The site to be bound on this HTH psq-type domain-containing protein, from an unclassified Rathayibacter, mixes nonpolar helical side chains with amides and carboxylates. A binder must shield the former from water without leaving the latter short of polar partners.

Target sequence: MRLSDEQKTKLAAEYAAGGNIRQLAMSWGVSREAVRSALKQQHVPVRQVVLTENQLEDAASMKTRGWSLNQLGALYGVDPKTMKARLLARAQGSE

The starting binder, a nanobody: DVQLVESGGGLVQPGGSLRLSCAASESISKDDFMAWYRQGPGEQRELVAVINGAGIALYADSVKGRFTISRDNAKNMVYLLMSNLRPEDTAVYYCNRLGRGPWGQGTQVTVSS

Predicted starting complex, target first:
């Protein structure tokens, strides 16, 4: 699905107001890549999601108890690959 | 220093419904994930449901499709709507920020025929 320039402007405004890429993709009915492309065209930098040490500890505990990377990614607003990398880095740092 | 007080528990028949409430003593940050836990007799406390500041919720497999967590930041409230209750849902239910203590007294839910 292709967004018009006006739609990209509105989408970028919703992002600036606090919307995350996953939520916007669902609400606009487009892929996350389309959302990222629209933000890039509008010169809006994508916010980096920073998880605190407490959040990483909580996520690690949930993972040990059987919660999936997909579930944790949805909860914390990061993709599953990013969640996996953050949990691995924490585990190595706690050695 | 937020205090969380659970209420709404009780005795209910299998298949019944209850709505648990959690009142916070002050504002709950949008960055705090709010959670319901439960502890059955002789069991460890387990995470039942969690909701983030954007309203994204996760559920334990044992309650998925039957329980709904929600939060009302304007009223400093967190809720757990429990439907189609089963005897194995019998437990003390606790509300807290994910991964945080201390724990309140909880609210007892007893599902018995």
């Amino acid at each position: 699905m292709r967004l018009s320039d006006e739609q990209k402007t509105k989408l970028a405004a919703e992002y600036a107001a606090g919307g995350n890429i996953r939520q916007l993709a669902m609400s606009w009915g487009v892929s996350r890549e389309a959302v990222r492309s629209a933000l890039k065209q509008q010169h809006v930098p994508v916010r980096q999601v920073v998880l605190t040490e407490n959040q990483l500890e909580d996520a690690a505990s949930m993972k040990t108890r059987g919660w999936s990377l997909n579930q944790l990614g949805a909860l914390y607003g990061v993709d599953p690959k990013t969640m996996k990398a953050r949990l691995l880095a924490r585990a190595q740092g706690s050695e | 220093d937020v205090q969380l007080v659970e209420s709404g528990g009780g005795l209910v028949q299998p298949g019944g419904s209850l709505r648990l409430s959690c009142a916070a003593s002050e504002s709950i940050s949008k960055d705090d994930f709010m959670a319901w836990y439960r502890q059955g007799p002789g069991e460890q406390r387990e995470l039942v449901a969690v909701i983030n500041g954007a309203g994204i919720a996760l559920y334990a497999d044992s309650v998925k499709g039957r329980f709904t967590i929600s939060r009302d930041n304007a009223k400093n409230m967190v809720y757990l709507l429990m439907s189609n209750l089963r005897p194995e849902d019998t437990a003390v239910y606790y509300c807290n920020r994910l991964g945080r203590g201390p724990w309140g007294q909880g609210t007892q839910v007893t599902v018995s025929s």

Numbering is sequential along each chain and follows no antibody scheme. All structures and effects on binding are a model's estimates, not measurements.

Initially, the binder's Phe33 (CDR1) and Val50, Asn52 and Leu58 (CDR2) surround target Leu75. Its framework residues Leu47 and Ala60 rest on target Trp67, and its Leu98 (CDR3) meets target Asp58 and Met62. Each round alters the binder, starting from the incumbent, the best design so far.

Round 1 tests D31G, at a CDR1 aspartate that only grazes target Gln55. With D31G, the predicted association seems to hold, and the incumbent stays. Glycine makes no lasting contact, so the peripheral carboxylate probably contributes little.

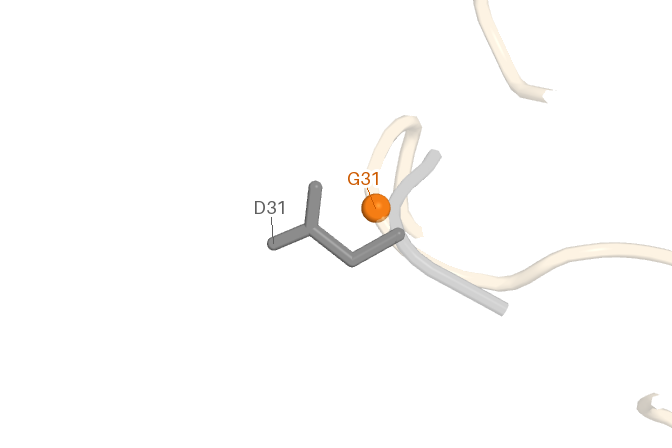
D31G, with no target residue near enough to draw; close-ups show old side chains in gray, new ones in orange and target residues in blue. In every panel, a dashed line is a polar contact in that particular model; the discussion ignores those that don't recur across predictions.

In round 2, I56F replaces a CDR2 isoleucine that brushes target Ala74 and Leu75. The substitution yields a looser binder in the model and is dropped. The ring lies against target Gln23 and Ala74, so lack of contact does not explain the loss; its bulk may be awkward here.

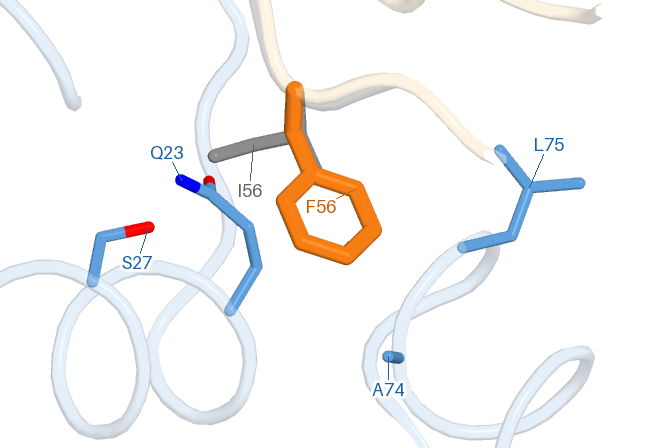
I56F near target Gln23, Ala74 and Leu75, with the old binder laid onto the new pose.

Round 3 applies L58V to the CDR2 leucine seated on target Trp67, Gln71 and Leu75. Per the model, L58V probably enhances recognition, and the variant becomes the incumbent. Valine keeps all three partners, while the backbone of binder Tyr59 gains a hydrogen bond to target Gln71. The shorter side chain plausibly lets the strand approach more closely.

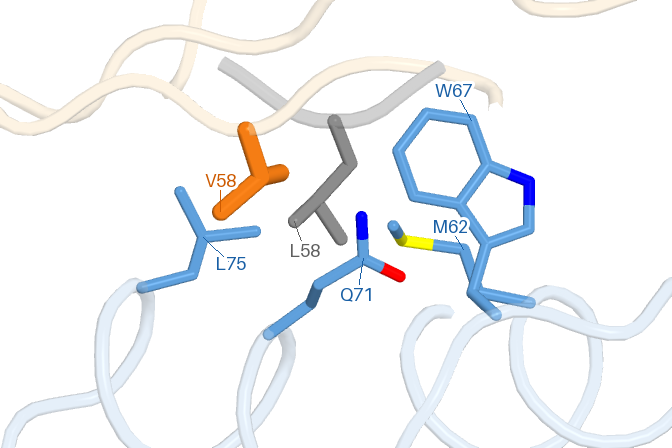
L58V among target Met62, Trp67, Gln71 and Leu75.

Round 4 combines V50I+N52S in CDR2, where Val50 contacts target Leu75 and Asn52 hydrogen-bonds to its backbone. The variant is predicted to be a much weaker binder than the incumbent. Ile50 adds target Met62, but Ser52 loses the hydrogen bond and binder Leu98 loses Met62. Isoleucine may crowd Leu98, although the two effects cannot be separated.

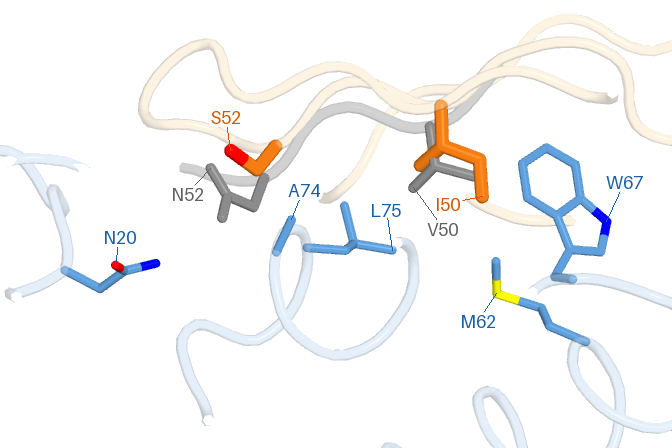
V50I+N52S beside target Met62, Trp67, Ala74 and Leu75.

Round 5 introduces V58F at the valine covering target Trp67, Gln71 and Leu75. Carrying V58F, the binder is probably far weaker than the incumbent, according to the model. No reliable pose emerges. A space that favors valine over leucine likely has no room for a ring.

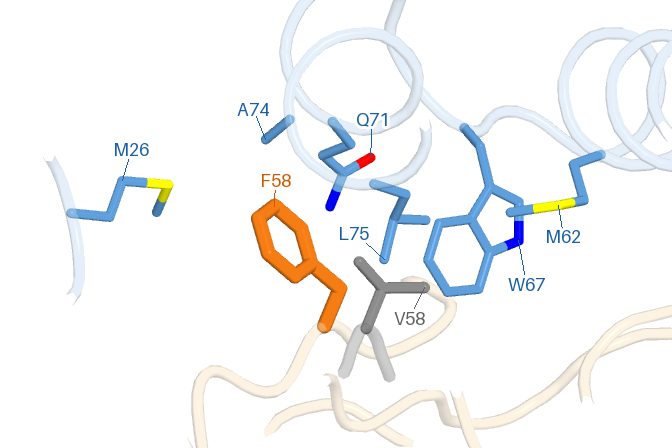
V58F with target Met62, Trp67, Gln71 and Leu75.

Round 6 makes A54N+I56V+V58L in CDR2. Ala54 has no stable partner, Ile56 now rests on target Ala74, and Val58 occupies its usual patch. With these substitutions, the modelled binder may well bind less avidly. Each position keeps its previous contacts, but the bond from binder Tyr59 to target Gln71 disappears, consistent with leucine undoing the gain of round 3.

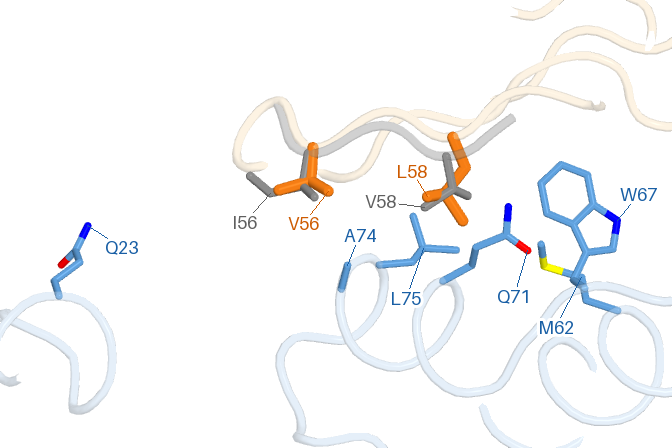
I56V and V58L near target Trp67, Gln71, Ala74 and Leu75.

Round 7 tests F33N+I56F+V58L, adding to the same Ile56 and Val58 sites the phenylalanine that covers target Leu75 and Tyr76. The predicted association seems to deteriorate sharply. Asn33 touches Leu75 and hydrogen-bonds to Tyr76, and Phe56 reaches target Gln23, but binder Tyr59 and Ala60 lose target Gln71 and Trp67. Phe56 and Leu58 have each fared worse than their alternatives, so the cost of Asn33 is uncertain.

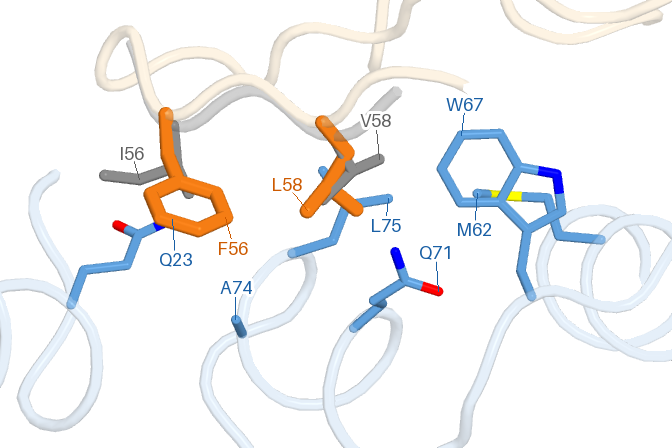
I56F and V58L near target Gln23, Trp67, Gln71 and Ala74.

In round 8, K30F+N52A+I56V replaces a CDR1 lysine without steady contacts, the asparagine bonded to the backbone of target Leu75, and the isoleucine on target Ala74. The combination yields a tighter binder in the model and becomes the incumbent. Phe30 spreads over target Glu14, Ala17, Gly18 and Gly19, and Val56 meets target Gln23, Met26 and Ala74. Ala52 gives up the hydrogen bond, while binder Ala54 now touches Gln23 and bonds through its backbone to target Ser27. The wider footprint probably outweighs the lost bond, though no single substitution can be credited.

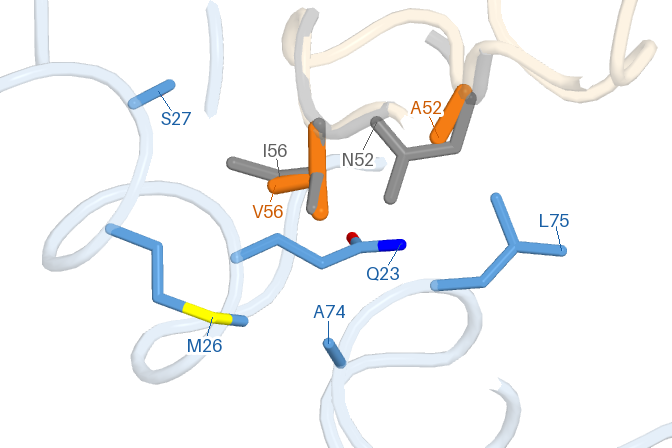
N52A and I56V near target Gln23, Met26, Ser27 and Leu75, with the old binder laid onto the new pose.

Round 9 pairs F30S+V58L, altering the ring on target residues 14 and 17 to 19 and the valine on target Trp67, Gln71 and Leu75. Per the model, the pair probably impairs recognition severely. The pose becomes uncertain, perhaps because two separate anchors weaken at once.

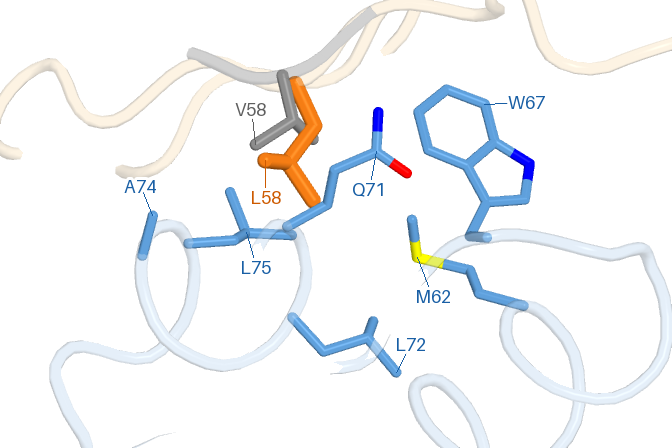
V58L near target Trp67, Gln71 and Leu75, with the variant laid onto the earlier pose.

Round 10 applies F33Y+V50F+R100K. Phe33 and Val50 share target Leu75, Phe33 also meets target Tyr76, and Arg100 in CDR3 forms a salt bridge with target Asp58. This variant is computed to be a far weaker binder than the incumbent, with no dependable pose. Crowding by Phe50 is plausible, but the other substitutions may contribute.

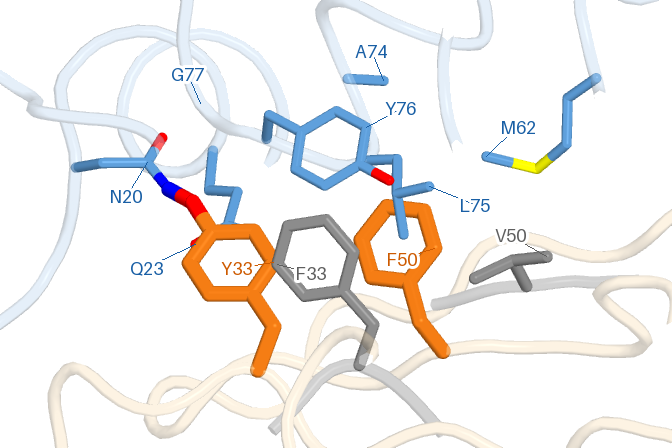
F33Y and V50F around target Gln23, Met62, Leu75 and Tyr76.

Round 11 makes L98T at the CDR3 leucine lying against target Asp58 and Met62. Carrying L98T, the binder is expected to be weaker than the incumbent. Threonine only skims Asp58, and binder Arg100 loses its salt bridge to that residue. Leucine may both cover the methionine and position the loop for charge pairing.

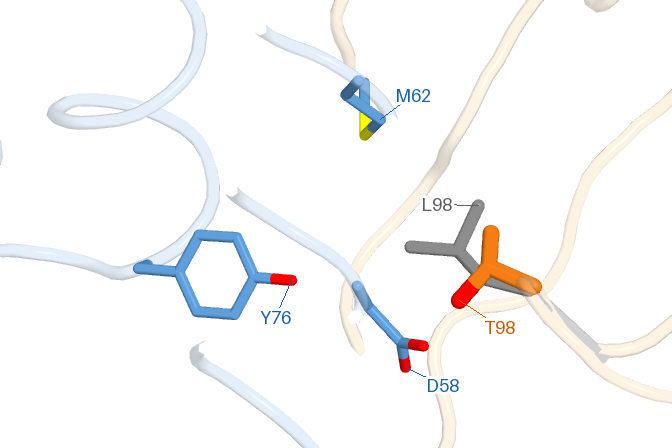
L98T beside target Asp58, Met62 and Tyr76.

Round 12 tests F30N alone, replacing the ring over target Glu14, Ala17, Gly18 and Gly19. With F30N, the modelled binder may well bind less avidly. Asparagine touches only Ala17 and hydrogen-bonds to its backbone. Glycines leave the main chain exposed, and a flat ring probably covers such a surface better than a small amide.

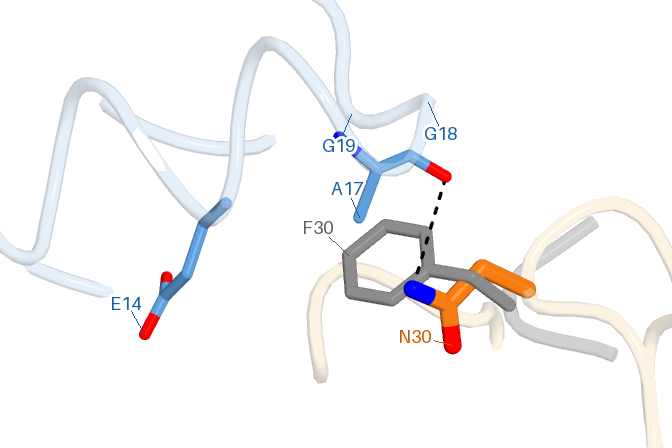
F30N facing target Glu14, Ala17, Gly18 and Gly19.

Round 13 joins D31E+F33Y in CDR1, where Asp31 grazes target Ala17 and Gly18 and Phe33 covers target Leu75 and Tyr76. The predicted association seems to improve, and this variant becomes the incumbent. Tyr33 keeps the ring contacts and adds a hydrogen bond to target Gln23, while Glu31 remains marginal. Binder Val50 gains target Met62, and binder Arg100 bonds to the backbone of target Asn54. The hydroxyl is the likelier contributor, though it is not tested alone. Its acceptance here shifts suspicion for round 10 toward V50F or R100K.

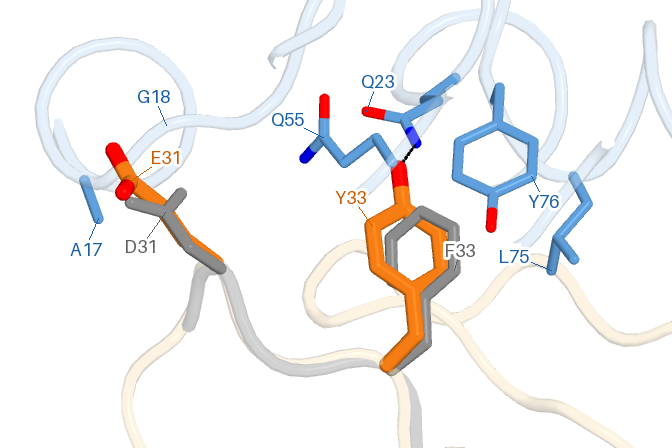
D31E+F33Y with target Ala17, Gln23, Gln55, Leu75 and Tyr76.

In round 14, Y33R+R100Q replaces the tyrosine bridging target Gln23, Leu75 and Tyr76, and the arginine engaging target Asn54, Glu57 and Asp58. The pair yields a much looser binder in the model. Arg33 retains Leu75 and Tyr76 but trades the Gln23 bond for one to the Leu75 backbone. Gln100 finds no stable partner, and binder Val50 loses target Met62. Forfeiting the salt bridges to both carboxylates probably accounts for part of the decline.

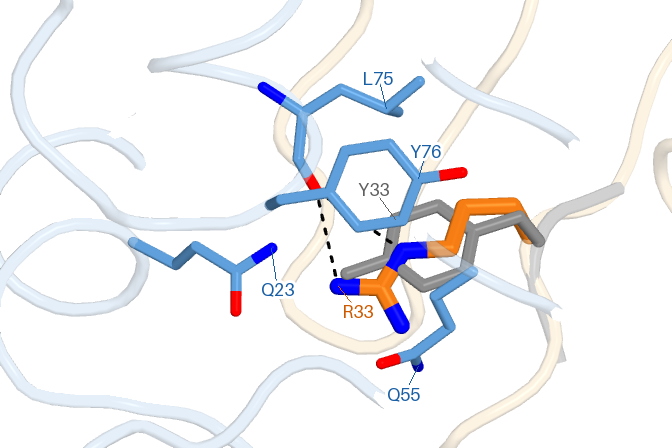
Y33R near target Gln23, Gln55, Leu75 and Tyr76.

Round 15 applies L98D to the leucine on target Asp58 and Met62. Per the model, L98D probably impairs recognition greatly, and no trustworthy pose results. A carboxylate would likely repel Asp58 and offer poor cover for the methionine.

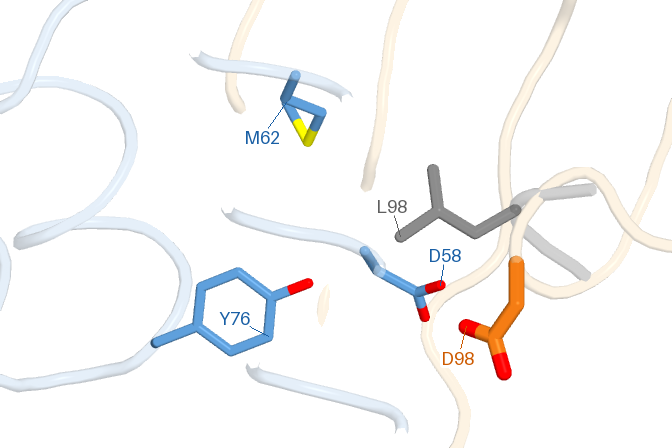
L98D near target Asp58, Met62 and Tyr76, with the variant laid onto the earlier pose.

Round 16 combines F30Y+Y33L+V56N. Phe30 covers the target's glycine loop, Tyr33 spans target Gln23, Leu75 and Tyr76, and Val56 meets target Gln23, Met26 and Ala74. The variant is predicted to bind far more weakly than the incumbent. Tyr30 leaves the loop, Leu33 cannot bond to Gln23, and binder Ala54 loses target Ser27. Asn56 hydrogen-bonds to the backbone of target Ala74 and Leu75, which apparently cannot offset these combined losses.

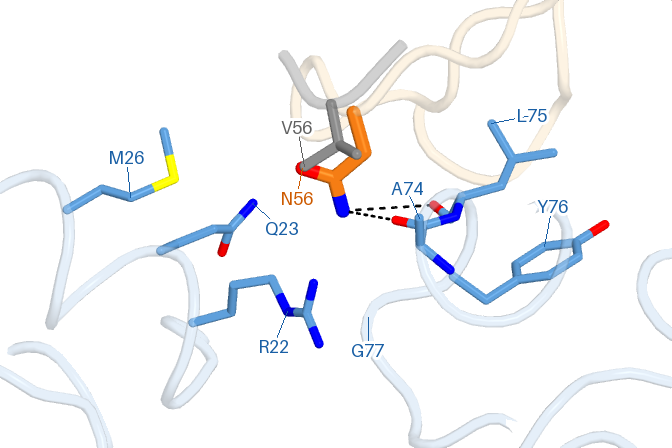
V56N among target Gln23, Met26, Ala74 and Leu75.

Round 17 makes I51F at a CDR2 isoleucine that scarcely reaches target Leu75. Carrying I51F, the binder is probably weaker than the incumbent in the model. Phenylalanine is equally marginal, so the contacts do not explain the result.

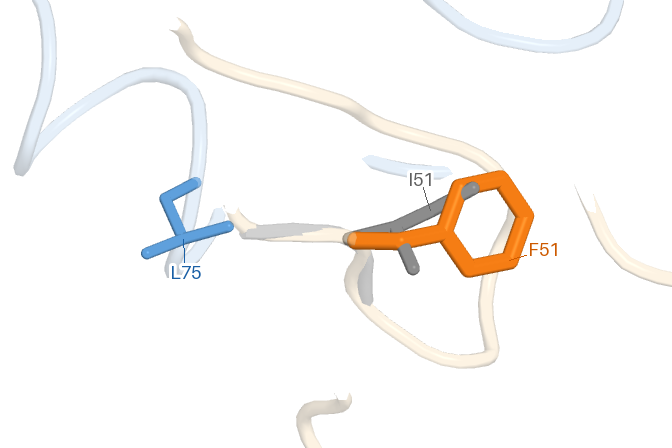
I51F beside target Leu75.

Round 18 tests A54N alone, at the alanine that touches target Gln23 and bonds through its backbone to target Ser27. With A54N, the modelled binder may well bind much less avidly. Asparagine only brushes Gln23, and the Ser27 bond is gone. Binder Phe30, Tyr33 and Val56 also lose their links to target Glu14, Gln23 and Met26, respectively. The larger side chain may push this whole edge away.

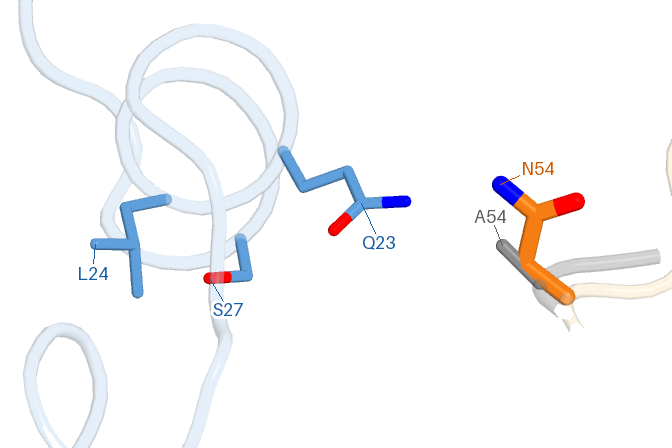
A54N near target Gln23, Leu24 and Ser27.

The best design is the incumbent from round 13, carrying K30F+D31E+F33Y+N52A+I56V+L58V. It is predicted to bind far better than the starting nanobody, through a confidently modelled interface.

Final sequence: DVQLVESGGGLVQPGGSLRLSCAASESISFEDYMAWYRQGPGEQRELVAVIAGAGVAVYADSVKGRFTISRDNAKNMVYLLMSNLRPEDTAVYYCNRLGRGPWGQGTQVTVSS

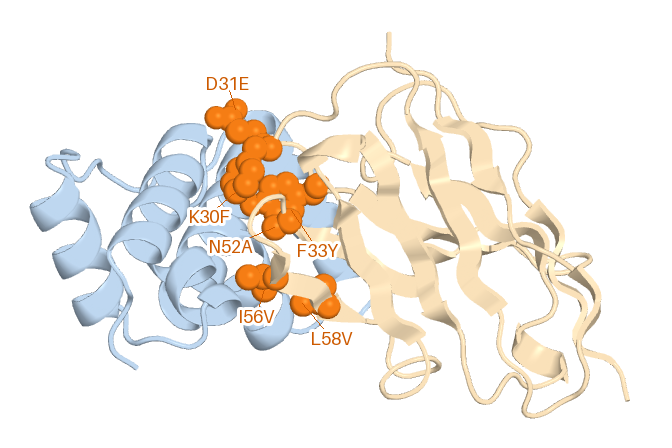
The final complex, with the target in pale blue, the binder in pale orange and side chains that differ from the start as orange spheres.

The predictions favor compact nonpolar side chains over target Met62, Trp67 and Leu75: valines at binder positions 50 and 58, supported by Leu47 and Ala60, with the Tyr59 backbone reaching target Gln71. They favor small residues, binder Ala54 and Val56, against the target helix bearing Gln23, Met26 and Ser27. In CDR1, Phe30 suits the target's glycine loop, and Tyr33 covers target Leu75 and Tyr76 while bonding to Gln23. In CDR3, they favor leucine at 98 against target Met62 and arginine at 100 opposite target Glu57 and Asp58. They disfavor added bulk in CDR2, small polar residues at binder positions 30 and 98, above all an acid at 98, and hydrogen bonds gained at the expense of nonpolar cover.